# A nanobody against a DUF2846 protein from Paraburkholderia

A phenylalanine in a loop of the target, a DUF2846 domain-containing protein from Paraburkholderia, offered its ring to several side chains of the starting nanobody. All structures and outcomes here were computed, and none was checked by experiment.

Target sequence: MAVATISVAACGATPAERVPFRAVPAERIVKAGYTEPGGGKIAVDVRRERTDNVVVRFRDVLVYVDGERVTDLMNGEYVVFFLSPGVHRLAVSTQFDPVRELQFLVTADPRYTNRASVTFKPDHRVELRRVAQ

Starting nanobody: QVQLQESGGGLVQAGGSLRLSCAASERLSSSSTSGWFRQAPGREREFLAQIKWSGDDAYYAESVKDRTTISRDNAKNTVYLEMNNLNADDTGIYFCAAHDKERSDSYKPQSYWGQGTQVTVSS

Predicted structure:
């Protein structure tokens, strides 16, 4: 049970738990300025939930901030953006899905998390949702 | 404006094979992905296969993987779908689609779709 999950380099999955989310490699960040901390910016975590569904698991999820493509997310990956407080446009698409946009308030207010989740609906459409605290 | 043109559809006997082509009107980059879908009347569009324009990364829907091949010819800007051992459930309109990451730096077109080509499998 646990043996497969403790081998992070082998990327094995536990029977009851998923392989841990993996950070997007730096070489896939294609726009500067979105992943560097500092200047009053707030961390915003965007992660793509792992699935075994072959129809969608091998799609690239393209990730946009304020109209610019910053990176993509593979199955089970996450990226942390550092964004100024205020409303931003977070969006995703795939090779075969139109853009799905979320107006996302980036805030230090502890009543809210600065996290979004990317999933796929049963009809295989991509979805981007803010995660509740 | 990338336009996609499917060809190769038509009437096929059960147990036979099809070979569809999808020509792109403009060169797609090596970071592009093409795919094939199909749709029978009254049913949702079904993913069949996808291929990247670089490397050997091809992926198939489980229901067709053992009898289906997607391939590409970069010099002709063309992607192909071959499917063997056809049956009546394979009848439908077959669409190709393409996406070029280099053309997706803004919200402008994410994907290009052909008009489709009819495949009808007779018993």
């Amino acid at each position: 049970m646990a043996v497969a999950t403790i081998s992070v380099a082998a990327c094995g999955a536990t029977p009851a738990e998923r392989v841990p989310f993996r950070a997007v490699p730096a070489e896939r960040i294609v726009k500067a300025g979105y992943t560097e901390p500092g200047g009053g910016k707030i961390a915003v975590d965007v992660r793509r939930e792992r699935t075994d569904n072959v129809v969608v698991r091998f799609r690239d999820v393209l990730v946009y901030v304020d109209g610019e493509r910053v990176t993509d997310l593979m199955n089970g990956e996450y990226v942390v953006f550092f964004l100024s407080p205020g409303v931003h446009r977070l969006a995703v698409s795939t090779q075969f899905d139109p853009v799905r946009e979320l107006q996302f308030l980036v805030t230090a207010d502890p009543r809210y998390t600065n996290r979004a989740s990317v999933t796929f609906k049963p009809d295989h459409r991509v979805e981007l949702r803010r995660v509740a605290q | 404006q990338v336009q996609l043109q499917e060809s190769g559809g038509g009437l096929v006997q059960a147990g036979g094979s099809l070979r569809l082509s999808c020509a792109a009107s403009e060169r797609l980059s090596s970071s592009s992905t093409s795919g094939w879908f199909r749709q029978a009347p009254g049913r949702e569009r079904e993913f069949l296969a996808q291929i990247k324009w670089s490397g050997d990364d091809a992926y198939y829907a489980e229901s067709v993987k053992d009898r289906t091949t997607i391939s590409r010819d970069n010099a002709k800007n063309t992607v192909y779908l071959e499917m063997n051992n056809l049956n009546a459930d394979d009848t439908g309109i077959y669409f190709c689609a393409a996406h070029d990451k280099e053309r997706s730096d803004s919200y402008k077109p994410q994907s290009y779709w052909g008009q489709g080509t009819q495949v009808t499998v007779s018993s």

Numbering is sequential along each chain and follows no antibody scheme. The ring belonged to the target's Phe96, which touched the binder's Thr33, Phe37, Gln50 and Ala97. The binder's CDR3 loop extended across neighbouring strands. Each variant was built on the running best and compared with it.

1. His99Val changed a CDR3 residue that lay against the target's Leu62 and Gln95. In a word, the prediction was worse. No reliable pose emerged, perhaps because valine was too short to fill the ring's space.

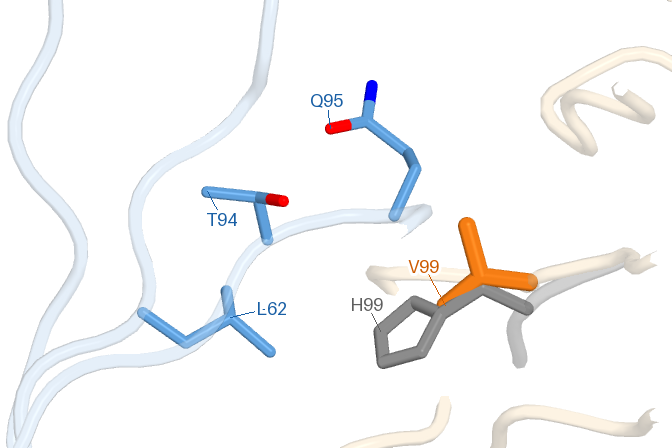
His99Val near the target's Leu62, Thr94 and Gln95, with the old side chain gray, the new one orange and target residues blue. Here and below, any dashes link polar atoms that lie close in one sampled model; the text counts only contacts that most of the models share.

2. Ala97Phe + Asp105Gly replaced CDR3 residues that touched the target's Phe96 and formed a salt bridge with its Arg69, respectively. The pair was predicted to be detrimental to binding, and its placement was uncertain. Crowding at 97 or a vacant contact at 105 could have been responsible.

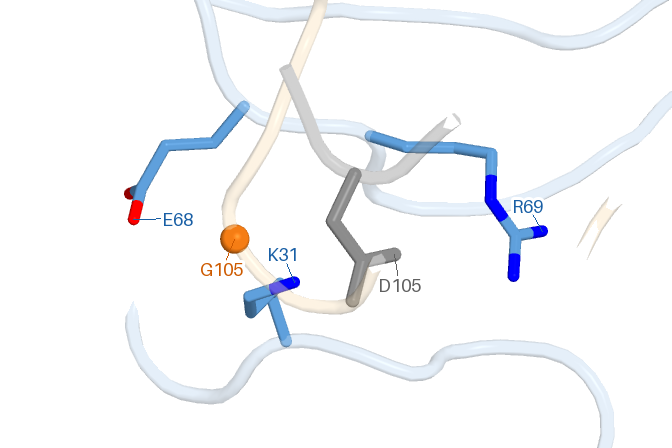
Asp105Gly, overlaid on the earlier pose, near the target's Lys31, Glu68 and Arg69.

3. Ser111Thr altered a CDR3 residue hydrogen-bonded to the backbone of the target's Gln95. With it, binding was expected to strengthen, and the variant became the running best. Threonine kept the bond and also met the target's Phe96, probably through its extra methyl group.

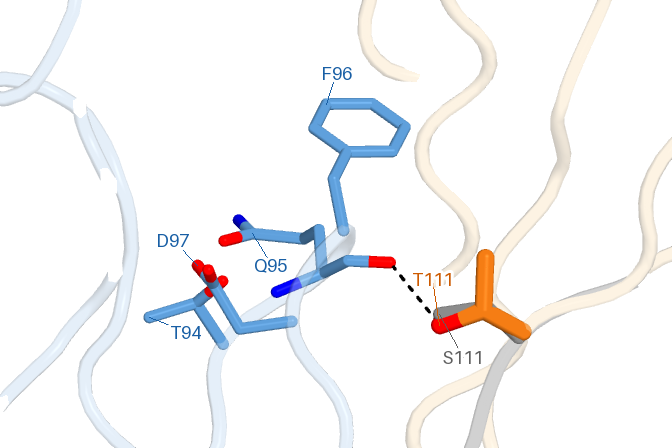
Ser111Thr beside the target's Thr94, Gln95, Phe96 and Asp97.

4. His99Phe exchanged the ring resting on the target's Leu62 and Gln95. The predicted verdict was worse. Phenylalanine kept both partners, but the binder's Thr111 lost touch with the target's Phe96, suggesting a small shift in the loop.

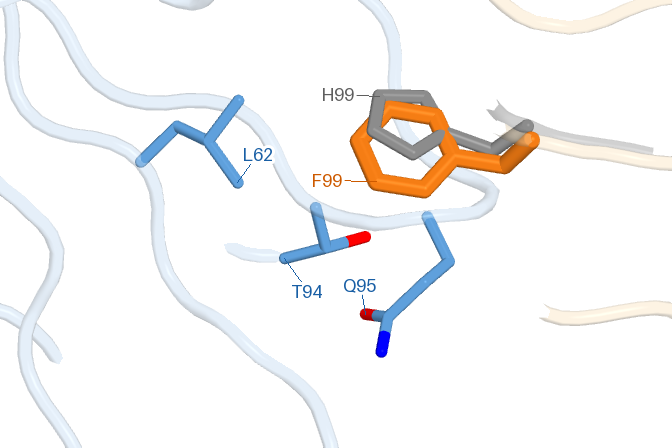
His99Phe with the target's Leu62, Thr94 and Gln95.

5. Asp57Arg + Asp105Trp changed a CDR2 residue with no lasting target contact and a CDR3 residue that now only grazed the target's Lys31 and Gly67 to Arg69. The pair was predicted to benefit binding and was carried forward. Trp105 covered the target's Val30 and Arg69 and made a backbone-to-backbone hydrogen bond with the latter, while the binder's Lys52 bonded to the backbone of the target's Phe58. Arg57 stayed unengaged, so the broad indole ring was the likelier contributor, though this variant could not separate them.

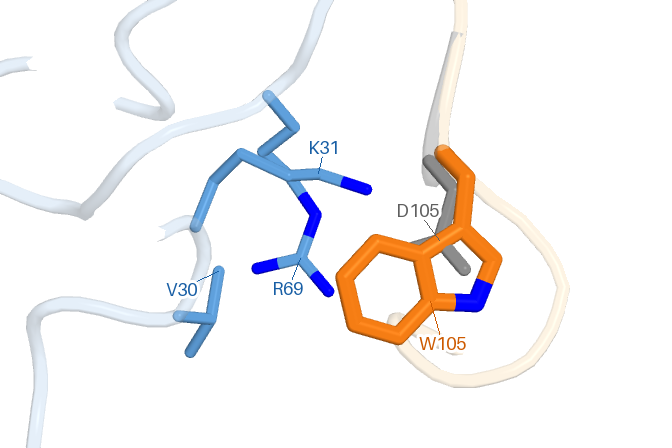
Asp105Trp near the target's Val30, Lys31 and Arg69.

6. His99Phe was tried on this new background, where histidine still touched the target's Leu62 and Gln95. Binding was expected to weaken sharply. Phenylalanine held the same partners, while the binder's Trp105 lost its backbone bond to the target's Arg69, possibly a sign of a displaced loop.

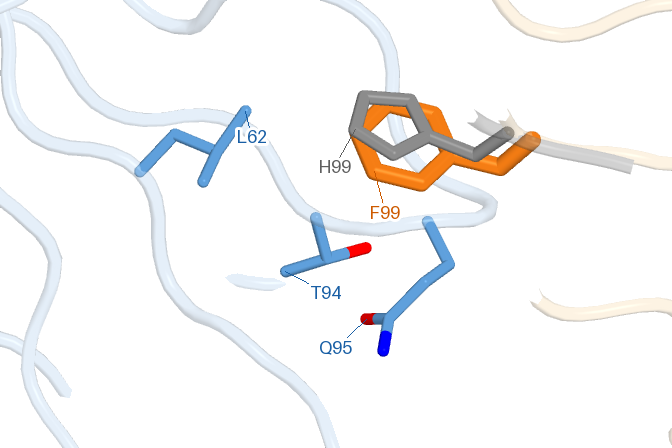
His99Phe beside the target's Leu62, Thr94 and Gln95.

7. Gly35Phe + Lys101Asp + Tyr107Arg altered CDR1 and CDR3. Gly35 had brushed the target's Phe96, Lys101 had formed salt bridges with its Asp60 and Asp72, and Tyr107 had lain against its Tyr64, Gly67, Ala91 and Val99 while bonding to Glu101. The prediction came out far worse, with no dependable pose. An acid facing acids was a plausible cause, but any of the three mutations might have contributed.

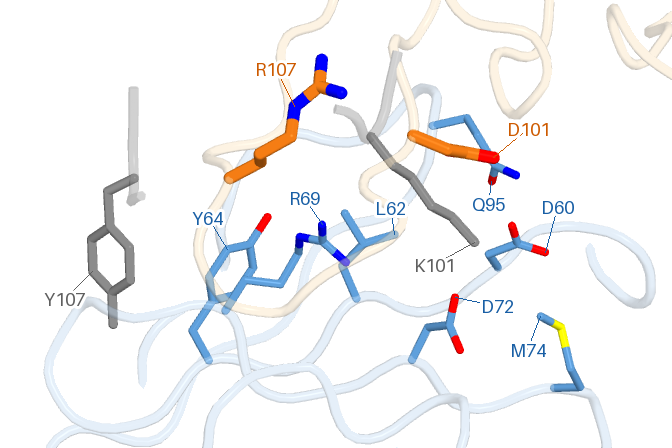
Tyr107Arg and Lys101Asp, overlaid on the earlier pose, with the target's Asp60, Tyr64, Arg69 and Asp72.

8. Lys52Ala shortened a CDR2 residue that bonded to the backbone of the target's Phe58 and paired with its Asp60. This was predicted to be highly detrimental to binding. Alanine made no stable contact, and the binder's Thr33 lost a hydrogen bond to the target's Gln95. The lysine's reach and charge probably anchored CDR2.

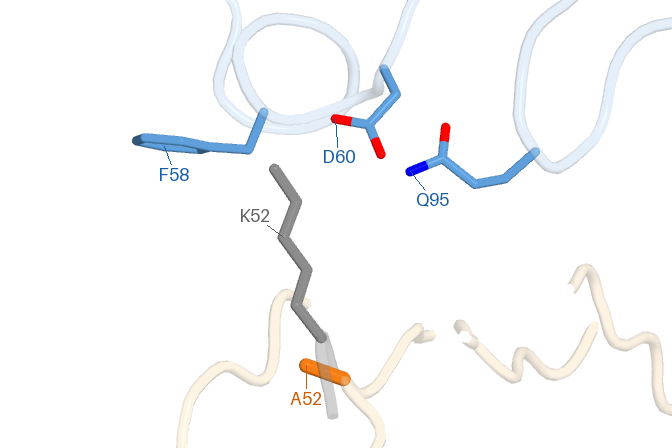
Lys52Ala near the target's Phe58, Asp60 and Gln95.

9. His99Phe + Ser106Thr + Lys108Pro all fell in CDR3. His99 had touched the target's Leu62 and Gln95, Ser106 had skimmed its Tyr64 and Gly67, and Lys108 had no regular partner. Binding was expected to strengthen, and all three were kept. Phe99 retained histidine's partners, while Thr106 and Pro108 made only glancing contacts. The binder's Gln50 gained a hydrogen bond to the target's Arg59, and its Pro109 settled on the target's Tyr64. Proline may have stiffened the loop into a shape that tolerated Phe99. Trp105 again lost its backbone bond, so that loss alone could not explain variant 6.

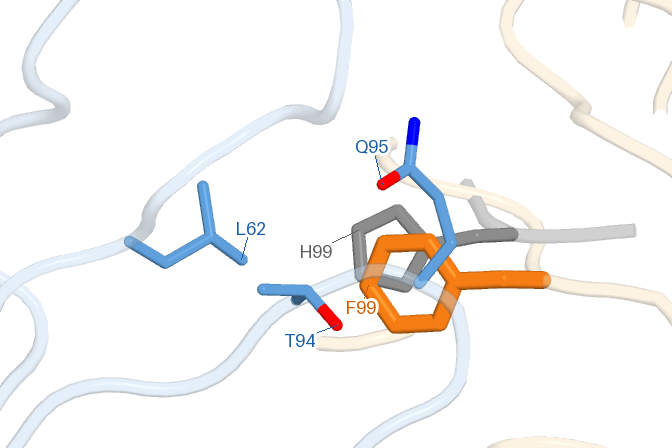
His99Phe alongside the target's Leu62, Thr94 and Gln95.

10. Tyr59Phe + Tyr107Glu + Pro108Thr changed a CDR2 residue resting on the target's Phe58, the CDR3 tyrosine spanning its Tyr64, Val99 and Glu101, and the proline grazing its Val99. The predicted result was much worse, and the complex could not be modelled with confidence. Glu107 might have repelled the target's Glu101, though its effect was not isolated.

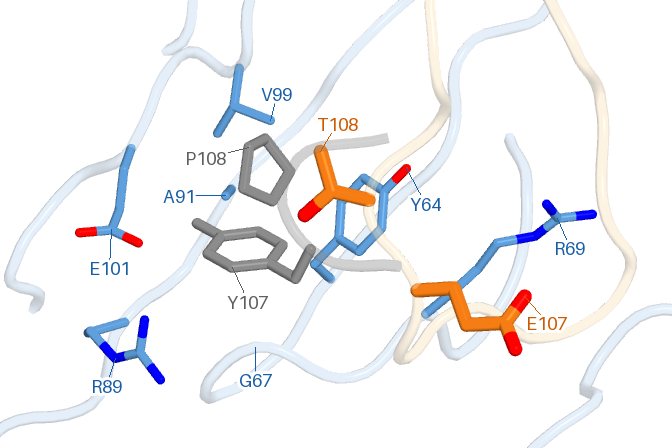
Tyr107Glu and Pro108Thr, overlaid on the earlier pose, near the target's Tyr64, Val99 and Glu101.

11. Tyr107Arg alone replaced the ring that lay against the target's Tyr64, Gly67, Ala91 and Val99 and bonded to its Glu101. It was predicted to harm binding greatly, and no trustworthy pose was found. Arginine could in principle have paired with the glutamate, so this patch seemed to need a ring more than a complementary charge.

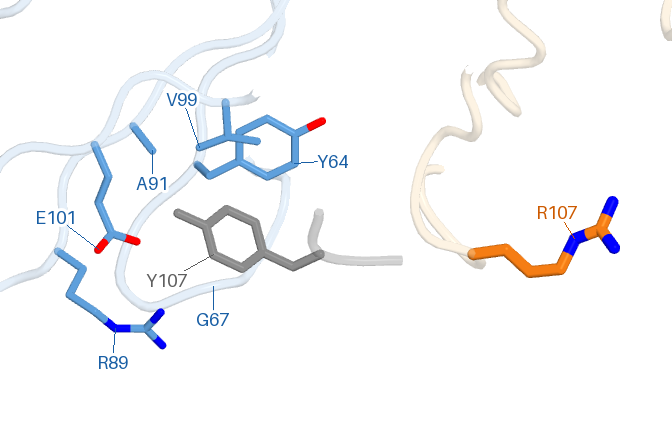
Tyr107Arg, overlaid on the earlier pose, with the target's Tyr64, Ala91, Val99 and Glu101.

12. Ala97Pro + Thr111Leu changed CDR3 residues that touched the target's Phe96 and bonded to its Gln95 backbone, respectively. Binding was expected to weaken. Pro97 stayed on the ring, whereas Leu111 met the target's Asp97 and Pro98. Leucine has no hydroxyl, and the missing hydrogen bond was the likelier cost.

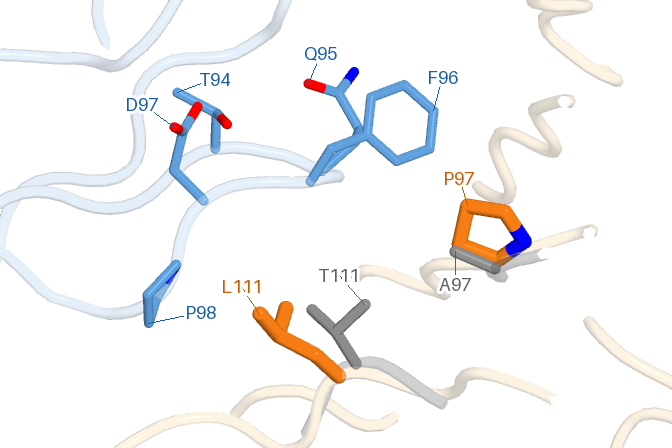
Thr111Leu and Ala97Pro around the target's Gln95, Phe96, Asp97 and Pro98.

13. Ser104Asp replaced a CDR3 residue with a backbone hydrogen bond to the target's Arg69. In a word, the prediction was better, and this became the running best. Aspartate had no consistent target contact, but the binder's Trp105 gained packing on the target's Leu62 and a bond to its Tyr64, and the binder's Lys101 pressed against the target's Asp72. Other contacts lapsed, including the salt bridge from the binder's Lys52. The benefit was probably indirect, through loop shape.

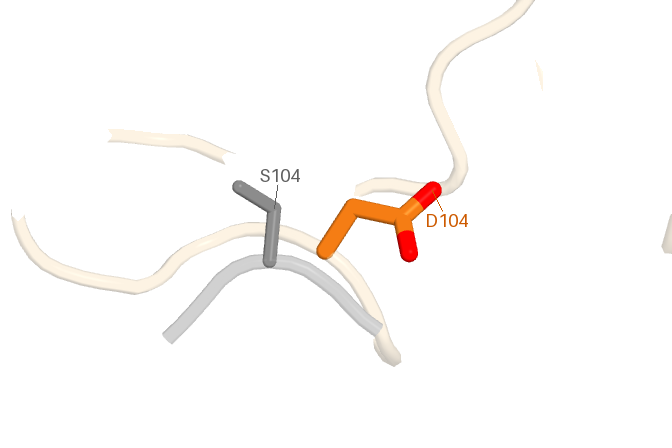
Ser104Asp, with no target residue close enough to draw.

14. Phe99Asp put an acid where a CDR3 ring had met the target's Leu62 and Gln95. It was predicted to be very damaging to binding. Aspartate kept only Gln95, the binder's Trp105 also left Leu62, and its Lys101 lost the salt bridge to the target's Asp72. A charge beside that leucine probably disrupted the surrounding packing.

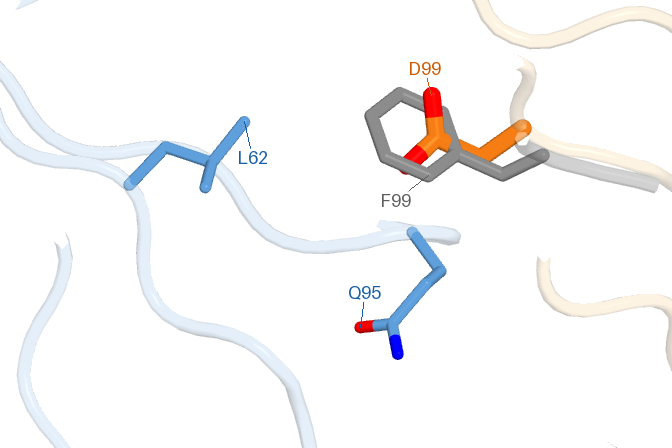
Phe99Asp near the target's Leu62 and Gln95.

15. Gln50Tyr + Ala97Pro changed CDR2 and CDR3 residues that both touched the target's Phe96, with Gln50 also bonding to its Arg59. Binding was expected to stay about the same, and the pair was not kept. Both new residues still met Phe96, and Tyr50 packed against the target's Arg59 and bonded to the backbone at Val55 and Arg59. The contacts did not explain why this brought no gain.

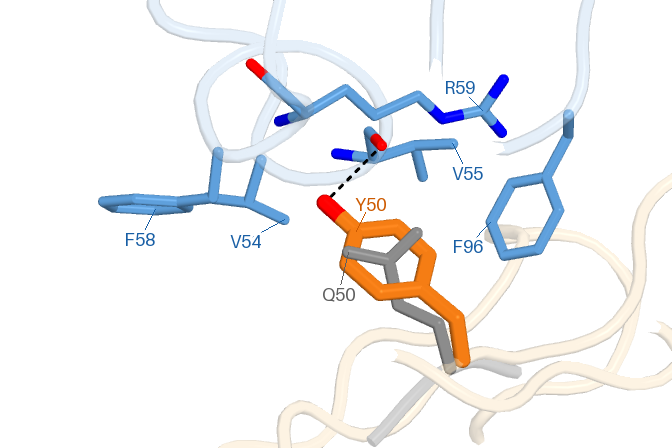
Gln50Tyr among the target's Val55, Phe58, Arg59 and Phe96.

16. Phe99Leu + Trp105Asp + Thr111Gln altered CDR3. Phe99 had touched the target's Leu62 and Gln95, Trp105 had spread over its Val30, Leu62, Tyr64, Arg69, Thr71 and Asp72, and Thr111 had bonded to its Gln95 backbone. The predicted verdict was far worse, with no convincing pose. Losing the tryptophan's broad surface probably mattered, but the blame could not be divided.

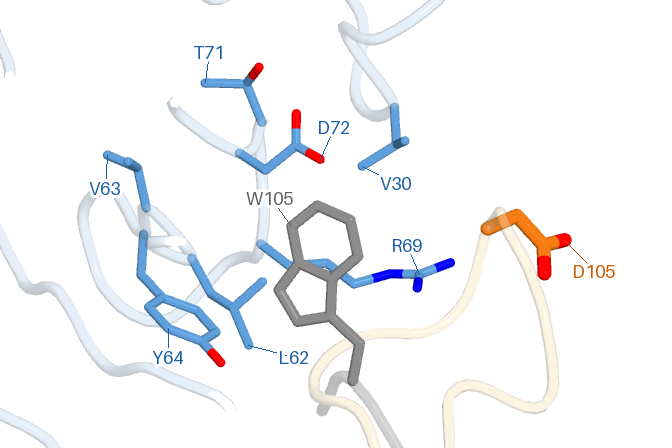
Trp105Asp, overlaid on the earlier pose, with the target's Val30, Leu62, Tyr64, Arg69 and Asp72.

17. Trp105Gln alone replaced that broad CDR3 contact, which included hydrogen bonds to the target's Tyr64 and Arg69. It was predicted to be detrimental to binding. Glutamine found no lasting partner, and the binder's Thr106 lost its backbone bond to the target's Tyr64, although the binder's Lys52 regained its salt bridge. A flexible polar chain apparently could not stand in for the indole.

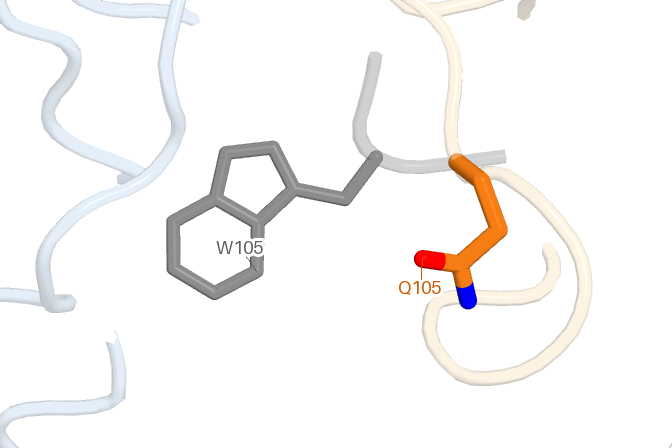
Trp105Gln, with the old binder overlaid on the new pose and no target residue close enough to draw.

The best design overall was variant 13, carrying Asp57Arg + His99Phe + Ser104Asp + Asp105Trp + Ser106Thr + Lys108Pro + Ser111Thr. It was predicted to bind far better than the starting nanobody, with a confidently modelled interface.

Final nanobody: QVQLQESGGGLVQAGGSLRLSCAASERLSSSSTSGWFRQAPGREREFLAQIKWSGDRAYYAESVKDRTTISRDNAKNTVYLEMNNLNADDTGIYFCAAFDKERDWTYPPQTYWGQGTQVTVSS

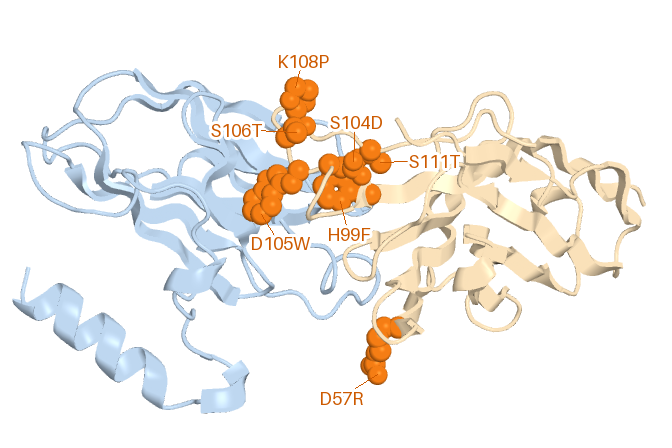
The final complex, with the target pale blue, the binder pale orange and side chains that differ from the start as orange spheres.

The predictions favored aromatic CDR3 side chains over the target's strands: tryptophan at binder position 105 across the target's Val30, Leu62 and Arg69, and tyrosine at 107 by its Tyr64, Val99 and Glu101. Position 99 suited a ring against the target's Leu62, with phenylalanine favored only in company with Thr106 and Pro108. Aspartate at 104 seemed to help indirectly.

The favored designs also kept the binder's Thr33, Phe37, Gln50 and Ala97 around the target's Phe96. They had lysine at 52 for the target's Phe58 backbone, lysine at 101 for its Asp60 and Asp72, and threonine at 111 for its Gln95 backbone. The predictions argued against valine or aspartate at 99, alanine at 52, glutamine at 105 and arginine at 107. On less direct evidence, they also discouraged acids at 101 or 107 and giving up the hydroxyl at 111.